# Minibinder variants against the small ubiquitin-related modifier of Digenea

Target sequence: MADSANKEAPSEHINIKVQGQEGSIIHFKIRKNTPLRKLMLAYCERLGLKQPSVRFIFDGNSVHETDTPASLEMEENDTIEVFQTQTGGL

Starting binder sequence: GEVVDVLLDESRDDDGNIVITRTVTFPDGTTKTADFIFLDDPEDEVLPARLLKGRLSVFSKDDDDPARPRPGRVNPDDVERDGNRYRATATLQ

Predicted structure:
Amino acid sequence: MADSANKEAPSEHINIKVQGQEGSIIHFKIRKNTPLRKLMLAYCERLGLKQPSVRFIFDGNSVHETDTPASLEMEENDTIEVFQTQTGGL
Amino acid sequence: GEVVDVLLDESRDDDGNIVITRTVTFPDGTTKTADFIFLDDPEDEVLPARLLKGRLSVFSKDDDDPARPRPGRVNPDDVERDGNRYRATATLQ
Repeated sequence: MADSANKEAPSEHINIKVQGQEGSIIHFKIRKNTPLRKLMLAYCERLGLKQPSVRFIFDGNSVHETDTPASLEMEENDTIEVFQTQTGGL
Repeated sequence: GEVVDVLLDESRDDDGNIVITRTVTFPDGTTKTADFIFLDDPEDEVLPARLLKGRLSVFSKDDDDPARPRPGRVNPDDVERDGNRYRATATLQ
């Protein structure tokens, strides 16, 4: 029997923290199956960053636009770190 | 418990995502502000009221420690709405 005995309905949304190099944190409410492209875009637009000039890191690995919270096995209140590249515009 | 003031302001970013900015004011006058950006659903217009229903968790954003949430309860008799702004008090545990 391959029945999933899920006794608690999982939350459709989780809270993900995104932390910049200066230590600021923005909370995102996102569904587990939504591509993180939406999060990366919204973060960059709110902070006035150019997406090619930054990297998003989770658990030591680069986050790709097609990753989802589910595919990265993220949990409530997990943190993505953002690092800027300093060679932009040369 | 400790009684705090809670202020919720609703706005939208340039992509049309709903942004809720929560400011909690403690009795000593210090404040904690958090932004919540909702990426997926165009929820109905009462999202700030939904954040005030019953339960409030205050996260500390101190420099080195993701704070344990302090659960709290909003006093329903103190909720006031003025346009896109909600004011309330809450009691933290």

All structures and statements about binding here come from computation, not experiment.

## The binder's third strand

Variant 1 carries the binder mutation L39→Y and gives a large predicted loss against the starting design. The original leucine lies in the third strand, forms a backbone hydrogen bond with target K29 and rests against target F28, I30, K38 and L39. The tyrosine variant cannot be placed reliably on the target, so its contacts are unknown. A bulky ring with a polar tip may fit poorly in this mostly hydrophobic site.

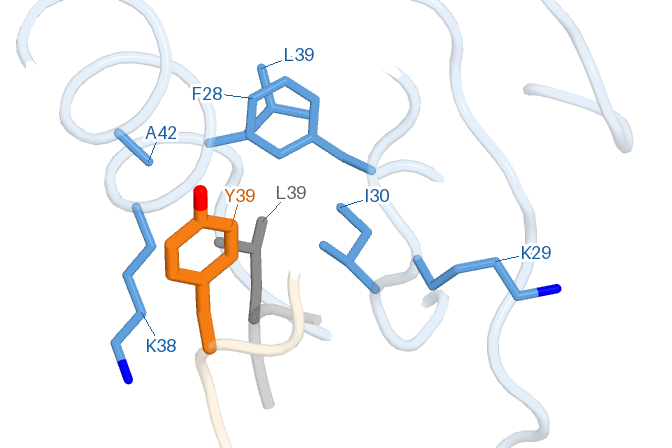
Binder L39→Y, with the old side chain in gray, the new one in orange and target F28, K29, I30, K38, L39 and A42 in blue. The close-ups each come from a single predicted structure, whose polar contacts are dashed; the text follows the consensus of the predictions, so the two can differ.

Variant 2, I37→Y, is disfavored by the calculation. Binder I37 pairs its backbone with target H27 and K29 while its side chain meets target I26 and F28. No dependable binding mode emerges with tyrosine, which suggests that the ring is hard to accommodate where the two strands join.

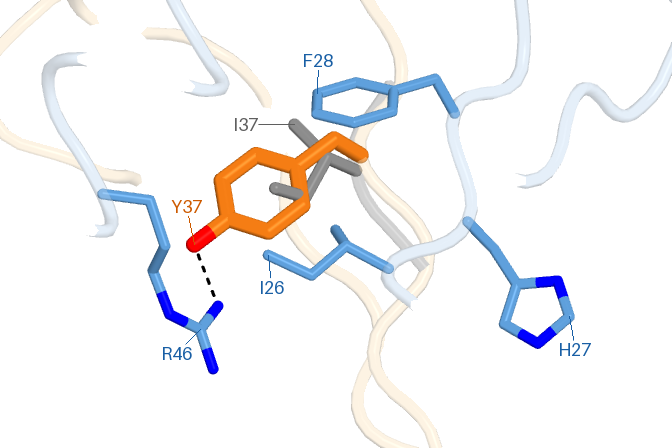
Binder I37→Y beside target I26, H27, F28 and R46.

With L39→F, variant 3 is a poorer predicted binder than the start. Its placement is uncertain, leaving no way to tell whether leucine's contacts around target F28 and I30 survive. Phenylalanine costs less than tyrosine, consistent with a penalty for the ring and a further one for the hydroxyl.

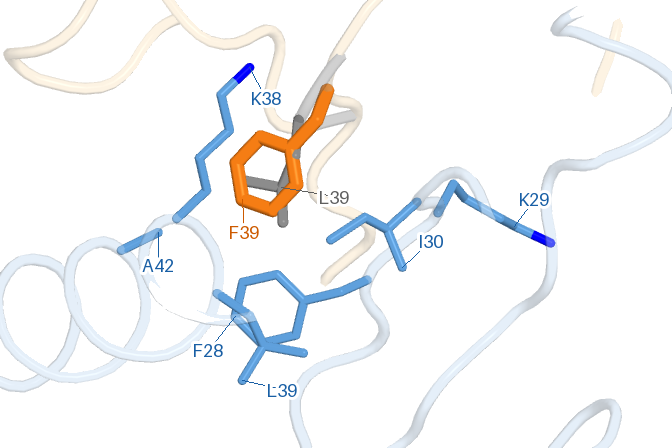
Binder L39→F among target F28, K29, I30, K38, L39 and A42.

Variant 4 carries L39→I and gives a large predicted gain, becoming the incumbent on which further mutations are made. Isoleucine keeps the backbone bond to target K29 and the packing against F28, I30 and K38, but gives up the contact with target L39 and a backbone bond to K38. Elsewhere, binder D13 reaches target E45, binder T21 hydrogen-bonds to target R46 and binder D35 meets target I26, while binder D40 lets go of target R31 and T34. Since leucine and isoleucine are isomers, shape is the likely cause: branching at the β-carbon suits strand geometry and may seat the whole strand better.

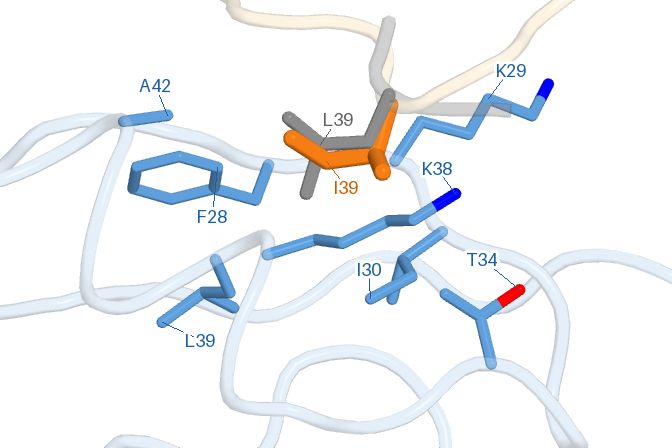
Binder L39→I among target F28, K29, I30, T34, K38, L39 and A42.

In variant 5, F36→S, predicted binding is much weaker than the incumbent's. The phenylalanine lies against target H27, whereas serine only grazes it, and the binder moves on the target. A small polar side chain probably cannot replace the broad surface that the ring offers the histidine.

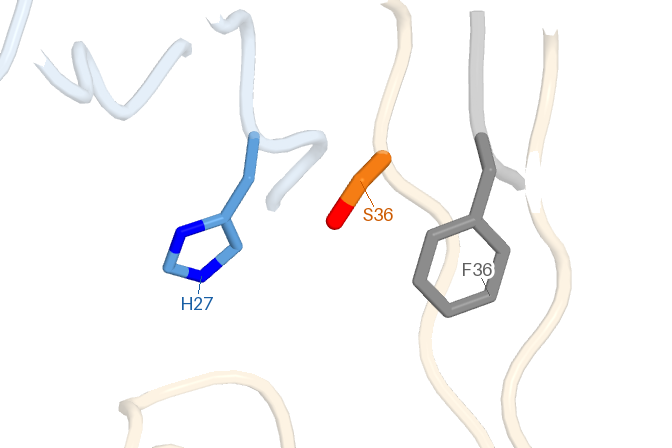
Binder F36→S next to target H27.

## The flanks and center of the interface

Variant 6 combines two loop mutations, D14→K + D41→V, and is favored by the calculation. Binder K14 keeps the aspartate's packing and backbone hydrogen bond with target E45 but removes a close approach of negative charges. Binder V41 trades a hydrogen bond to target H13 for packing against H13 and K29. The binder also repositions, so that its I39 touches target L39 and its D40 regains target R31 and T34. Either charge relief or added nonpolar contact could be responsible, as neither mutation is tested alone. Both are carried forward with I39 in the new incumbent.

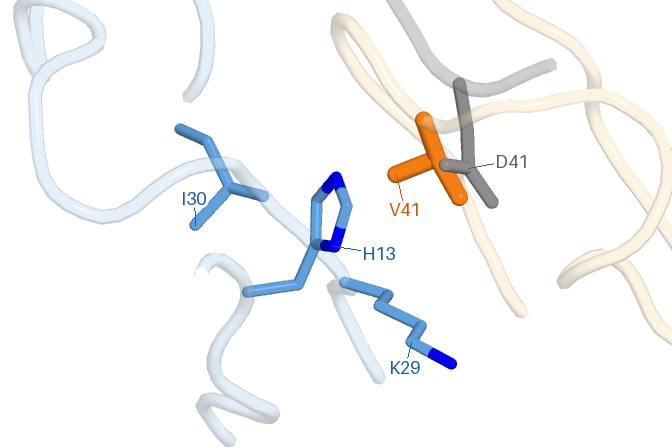
Binder D41→V near target H13, K29 and I30.

For variant 7, D13→W + D15→K, the result is a large predicted loss. Both aspartates sit near the like charge of target E45, and D13, in the binder's first strand, also presses against it. Tryptophan spreads over the target helix at A42, E45 and R46, while K15 finds no lasting partner. In the shifted complex, binder K14 swaps its backbone bond to target E45 for a salt bridge, and binder V19 and I37 lose target R46 and A42, respectively. Disturbed packing along the helix may outweigh the better charge match, though the two mutations' effects cannot be separated.

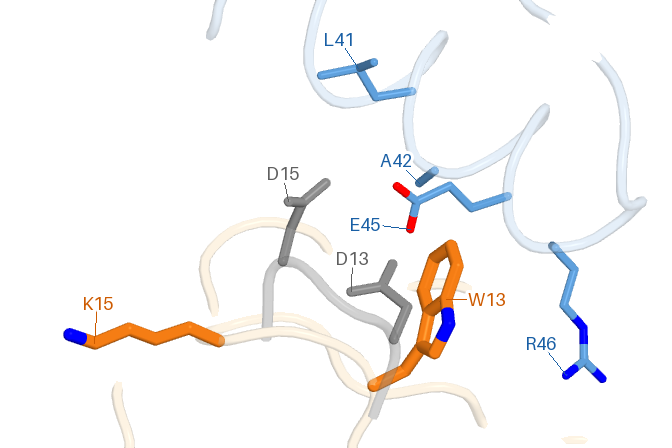
Binder D13→W + D15→K with target L41, A42, E45 and R46.

Variant 8, I37→D + R68→L, is strongly disfavored by the calculation and yields no trustworthy complex. In the incumbent, binder I37 is surrounded by target I26, F28, A42 and R46, whereas binder R68 lies in a loop without persistent target contact. Burying a carboxylate at position 37 is therefore the more plausible cause, although a contribution from position 68 is not excluded.

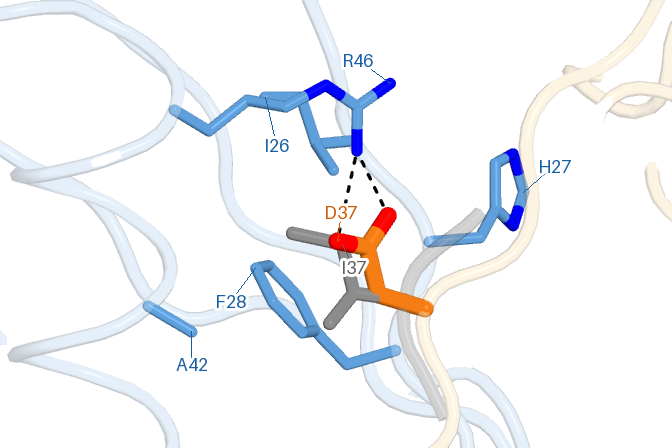
Binder I37→D facing target I26, H27, F28, A42 and R46.

The pair I37→L + F38→V makes variant 9 a far poorer predicted binder. It alters both the side chain lodged between the target's strand and helix and its neighbor, which leans on target K29. The new arrangement is too uncertain to interpret. Loss of β-branching at 37, of aromatic surface at 38, or of both may matter; hydrophobicity alone appears insufficient.

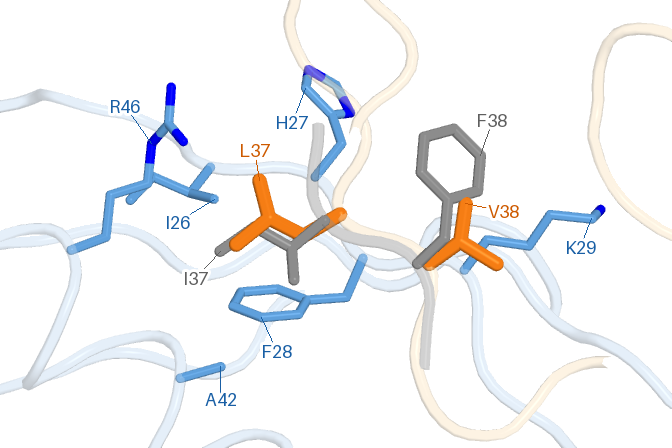
Binder I37→L + F38→V with target I26, H27, F28, K29, A42 and R46.

## Salt bridges and the periphery

Variant 10 introduces D40→L, and predicted binding is far weaker. Located in the loop just past the third strand, binder D40 forms a salt bridge with target K38, hydrogen-bonds to T34, contacts R31 and makes a backbone bond to H13. Leucine merely rests against target K38, and binder P42 and E45 also lose contacts. The carboxylate seems to anchor this loop on a polar patch in a way that a hydrocarbon cannot.

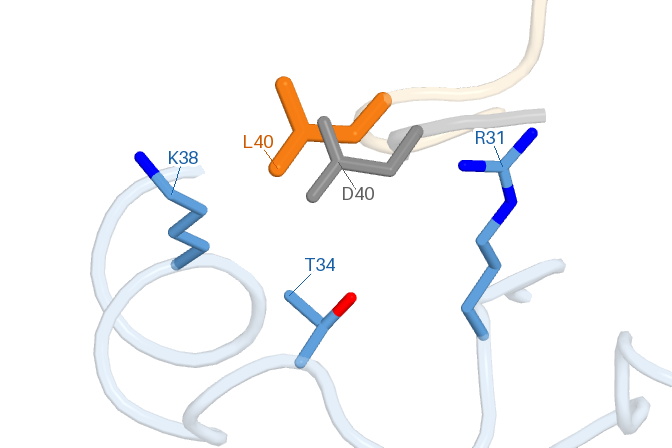
Binder D40→L beside target R31, T34 and K38.

A charge reversal in the third strand, D35→R, gives variant 11 a predicted loss. Backbone pairing with target H27 and contact with I26 persist, but the salt bridge to target R46 gives way to two positive side chains lying together. Binder V19, T21 and I37 all lose touch with R46, suggesting that the aspartate holds this target arginine in place for its other partners.

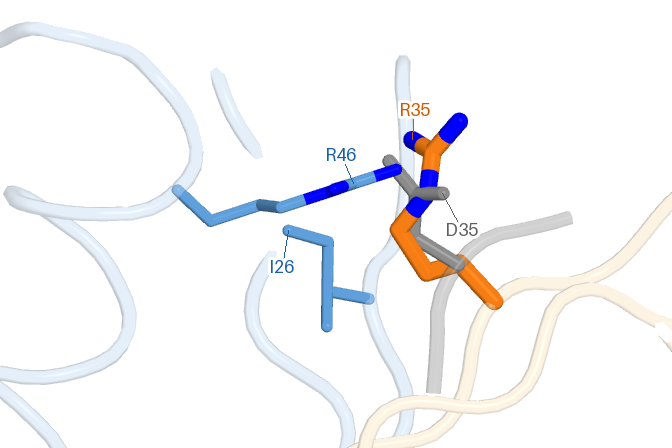
Binder D35→R beside target I26 and R46.

Variant 12, A67→Q, leaves predicted binding essentially unchanged and is not carried forward. The loop alanine touches target N77, while glutamine makes no consistent contact, so this peripheral interaction probably contributes little.

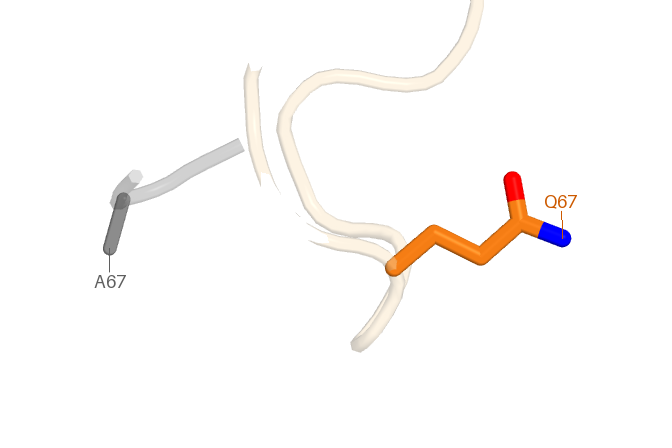
Binder A67→Q, with the old binder superimposed on the new pose and no target residue near enough to draw.

## The hydrophobic groove and its rim

In variant 13, I39→M + V41→W is disfavored by the calculation. Methionine retains target F28, I30, K38 and the K29 pairing and adds a backbone bond to target H13, but misses target L39. Tryptophan meets target H13 and K29, as valine does. The binder shifts, however, drawing its I37 away from target A42 and R46 and its D13 off target E45. Either the flexible methionine or the bulky tryptophan could be loosening the fit against the helix.

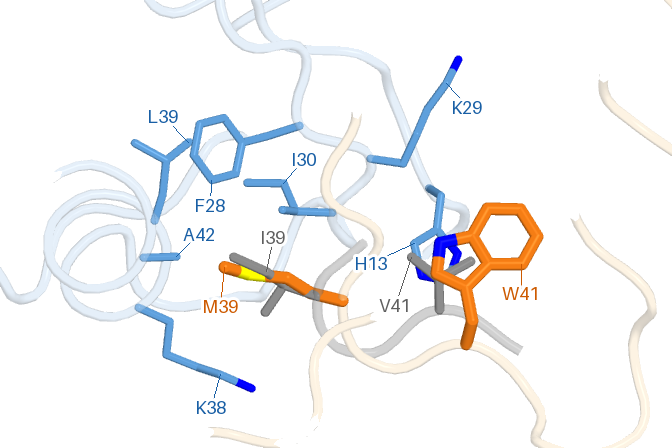
Binder I39→M + V41→W among target H13, F28, K29, I30, K38, L39 and A42.

Variant 14, D13→A, is a much poorer predicted binder. Alanine removes the like-charge pairing with target E45 but also the packing there, leaving no stable contact. Binder V19 loses target R46, and binder D40 loses target R31 and T34. The aspartate may help orient the binder, which would also fit variant 7, but its own contacts do not explain so large an effect.

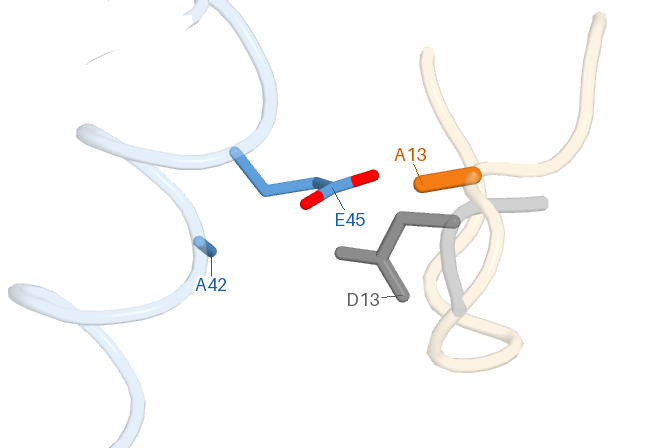
Binder D13→A near target A42 and E45.

With P42→Y in variant 15, predicted binding is weaker. The loop proline sits against target H13, whereas tyrosine only brushes target R31. Neighboring binder residues D40 and V41 lose their packing against target R31 and K29, respectively. Proline's restricted backbone may keep the loop in a shape that supports those contacts.

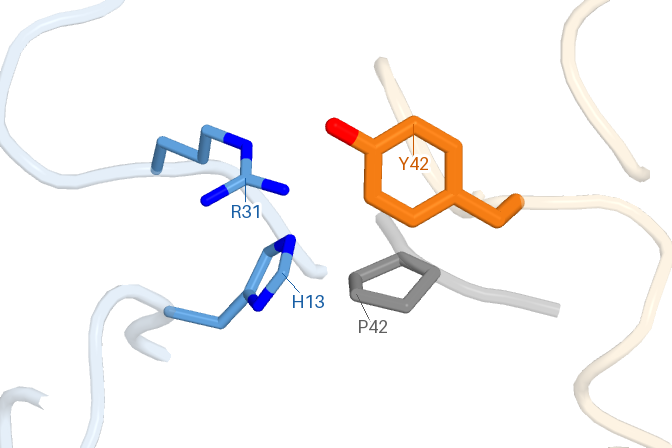
Binder P42→Y near target H13 and R31.

Variant 16 places E45→F in a binder loop and shows a large predicted loss. The glutamate engages target K29 through both a salt bridge and a backbone hydrogen bond, while phenylalanine settles on no target residue. The binder moves, and its V41 separates from target H13 and K29. The acid thus appears to tether the loop to the target's lysine.

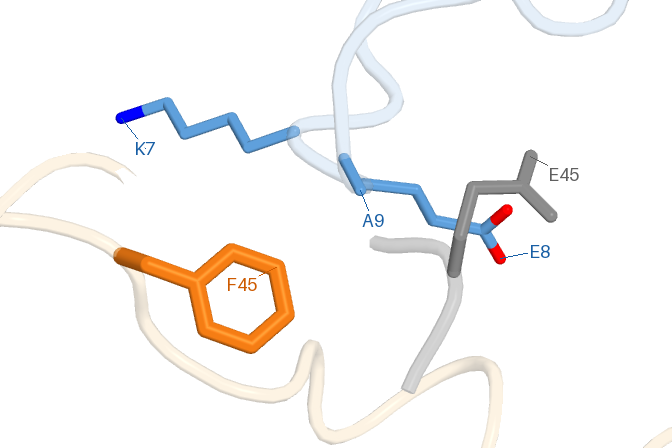
Binder E45→F with target K7, E8 and A9, the old binder superimposed on the new pose.

Variant 17, I37→F, is disfavored by the calculation. Phenylalanine reaches the same target residues as isoleucine, I26, F28, A42 and R46, and preserves the backbone pairing. The differences lie along the target helix, where binder D13 and K14 lose interactions with target E45 and binder V19 leaves target R46. The larger ring may push the helix away from the binder, an inference compatible with the tyrosine result at this position.

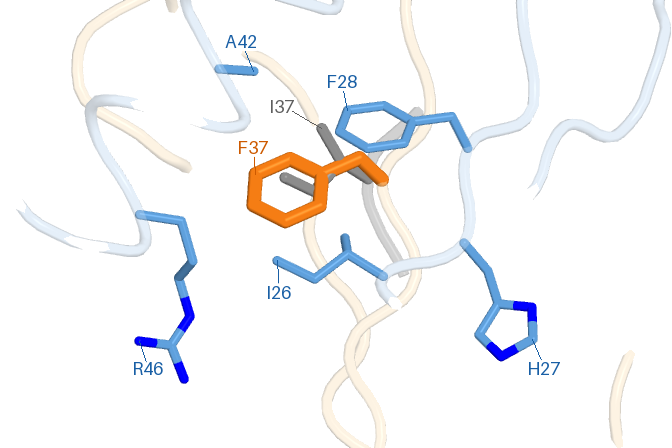
Binder I37→F facing target I26, H27, F28, A42 and R46.

## The interface as a whole

The best design is variant 6, which differs from the start by D14→K + L39→I + D41→V. Its predicted binding is far stronger than that of the starting design, and its interface is modelled with confidence.

Final binder sequence: GEVVDVLLDESRDKDGNIVITRTVTFPDGTTKTADFIFIDVPEDEVLPARLLKGRLSVFSKDDDDPARPRPGRVNPDDVERDGNRYRATATLQ

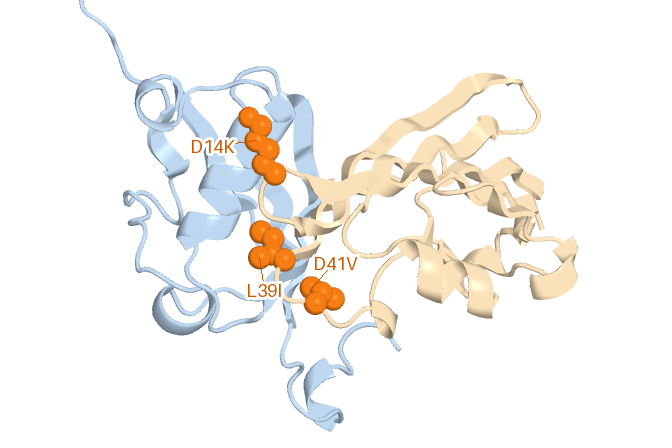
The final complex, with the target in pale blue, the binder in pale orange and the side chains that differ from the start as orange spheres.

The predictions favor a binder strand that pairs with the target backbone at H27 and K29 and sets compact hydrophobic side chains into the groove between the target's strand and helix. Isoleucine is the best residue tested at both binder positions 37 and 39, and aromatic rings are disfavored at each. Alongside them, binder F36 covers target H27 and binder F38 contacts target K29, although the latter is never changed alone.

Around this core, the calculation favors acids opposite the target's bases: binder D35 with target R46, binder D40 with target K38 and binder E45 with target K29. It also prefers proline to tyrosine at binder position 42, and favors K14 and V41 as a pair. The changes to avoid are enlarging the groove residues, shrinking F36 to a small polar residue and replacing the salt-bridging acids with hydrophobic or basic side chains. An apparent charge mismatch is not sufficient reason to mutate a residue, since binder D13 sits beside target E45 and predicted binding is still much weaker with alanine in its place.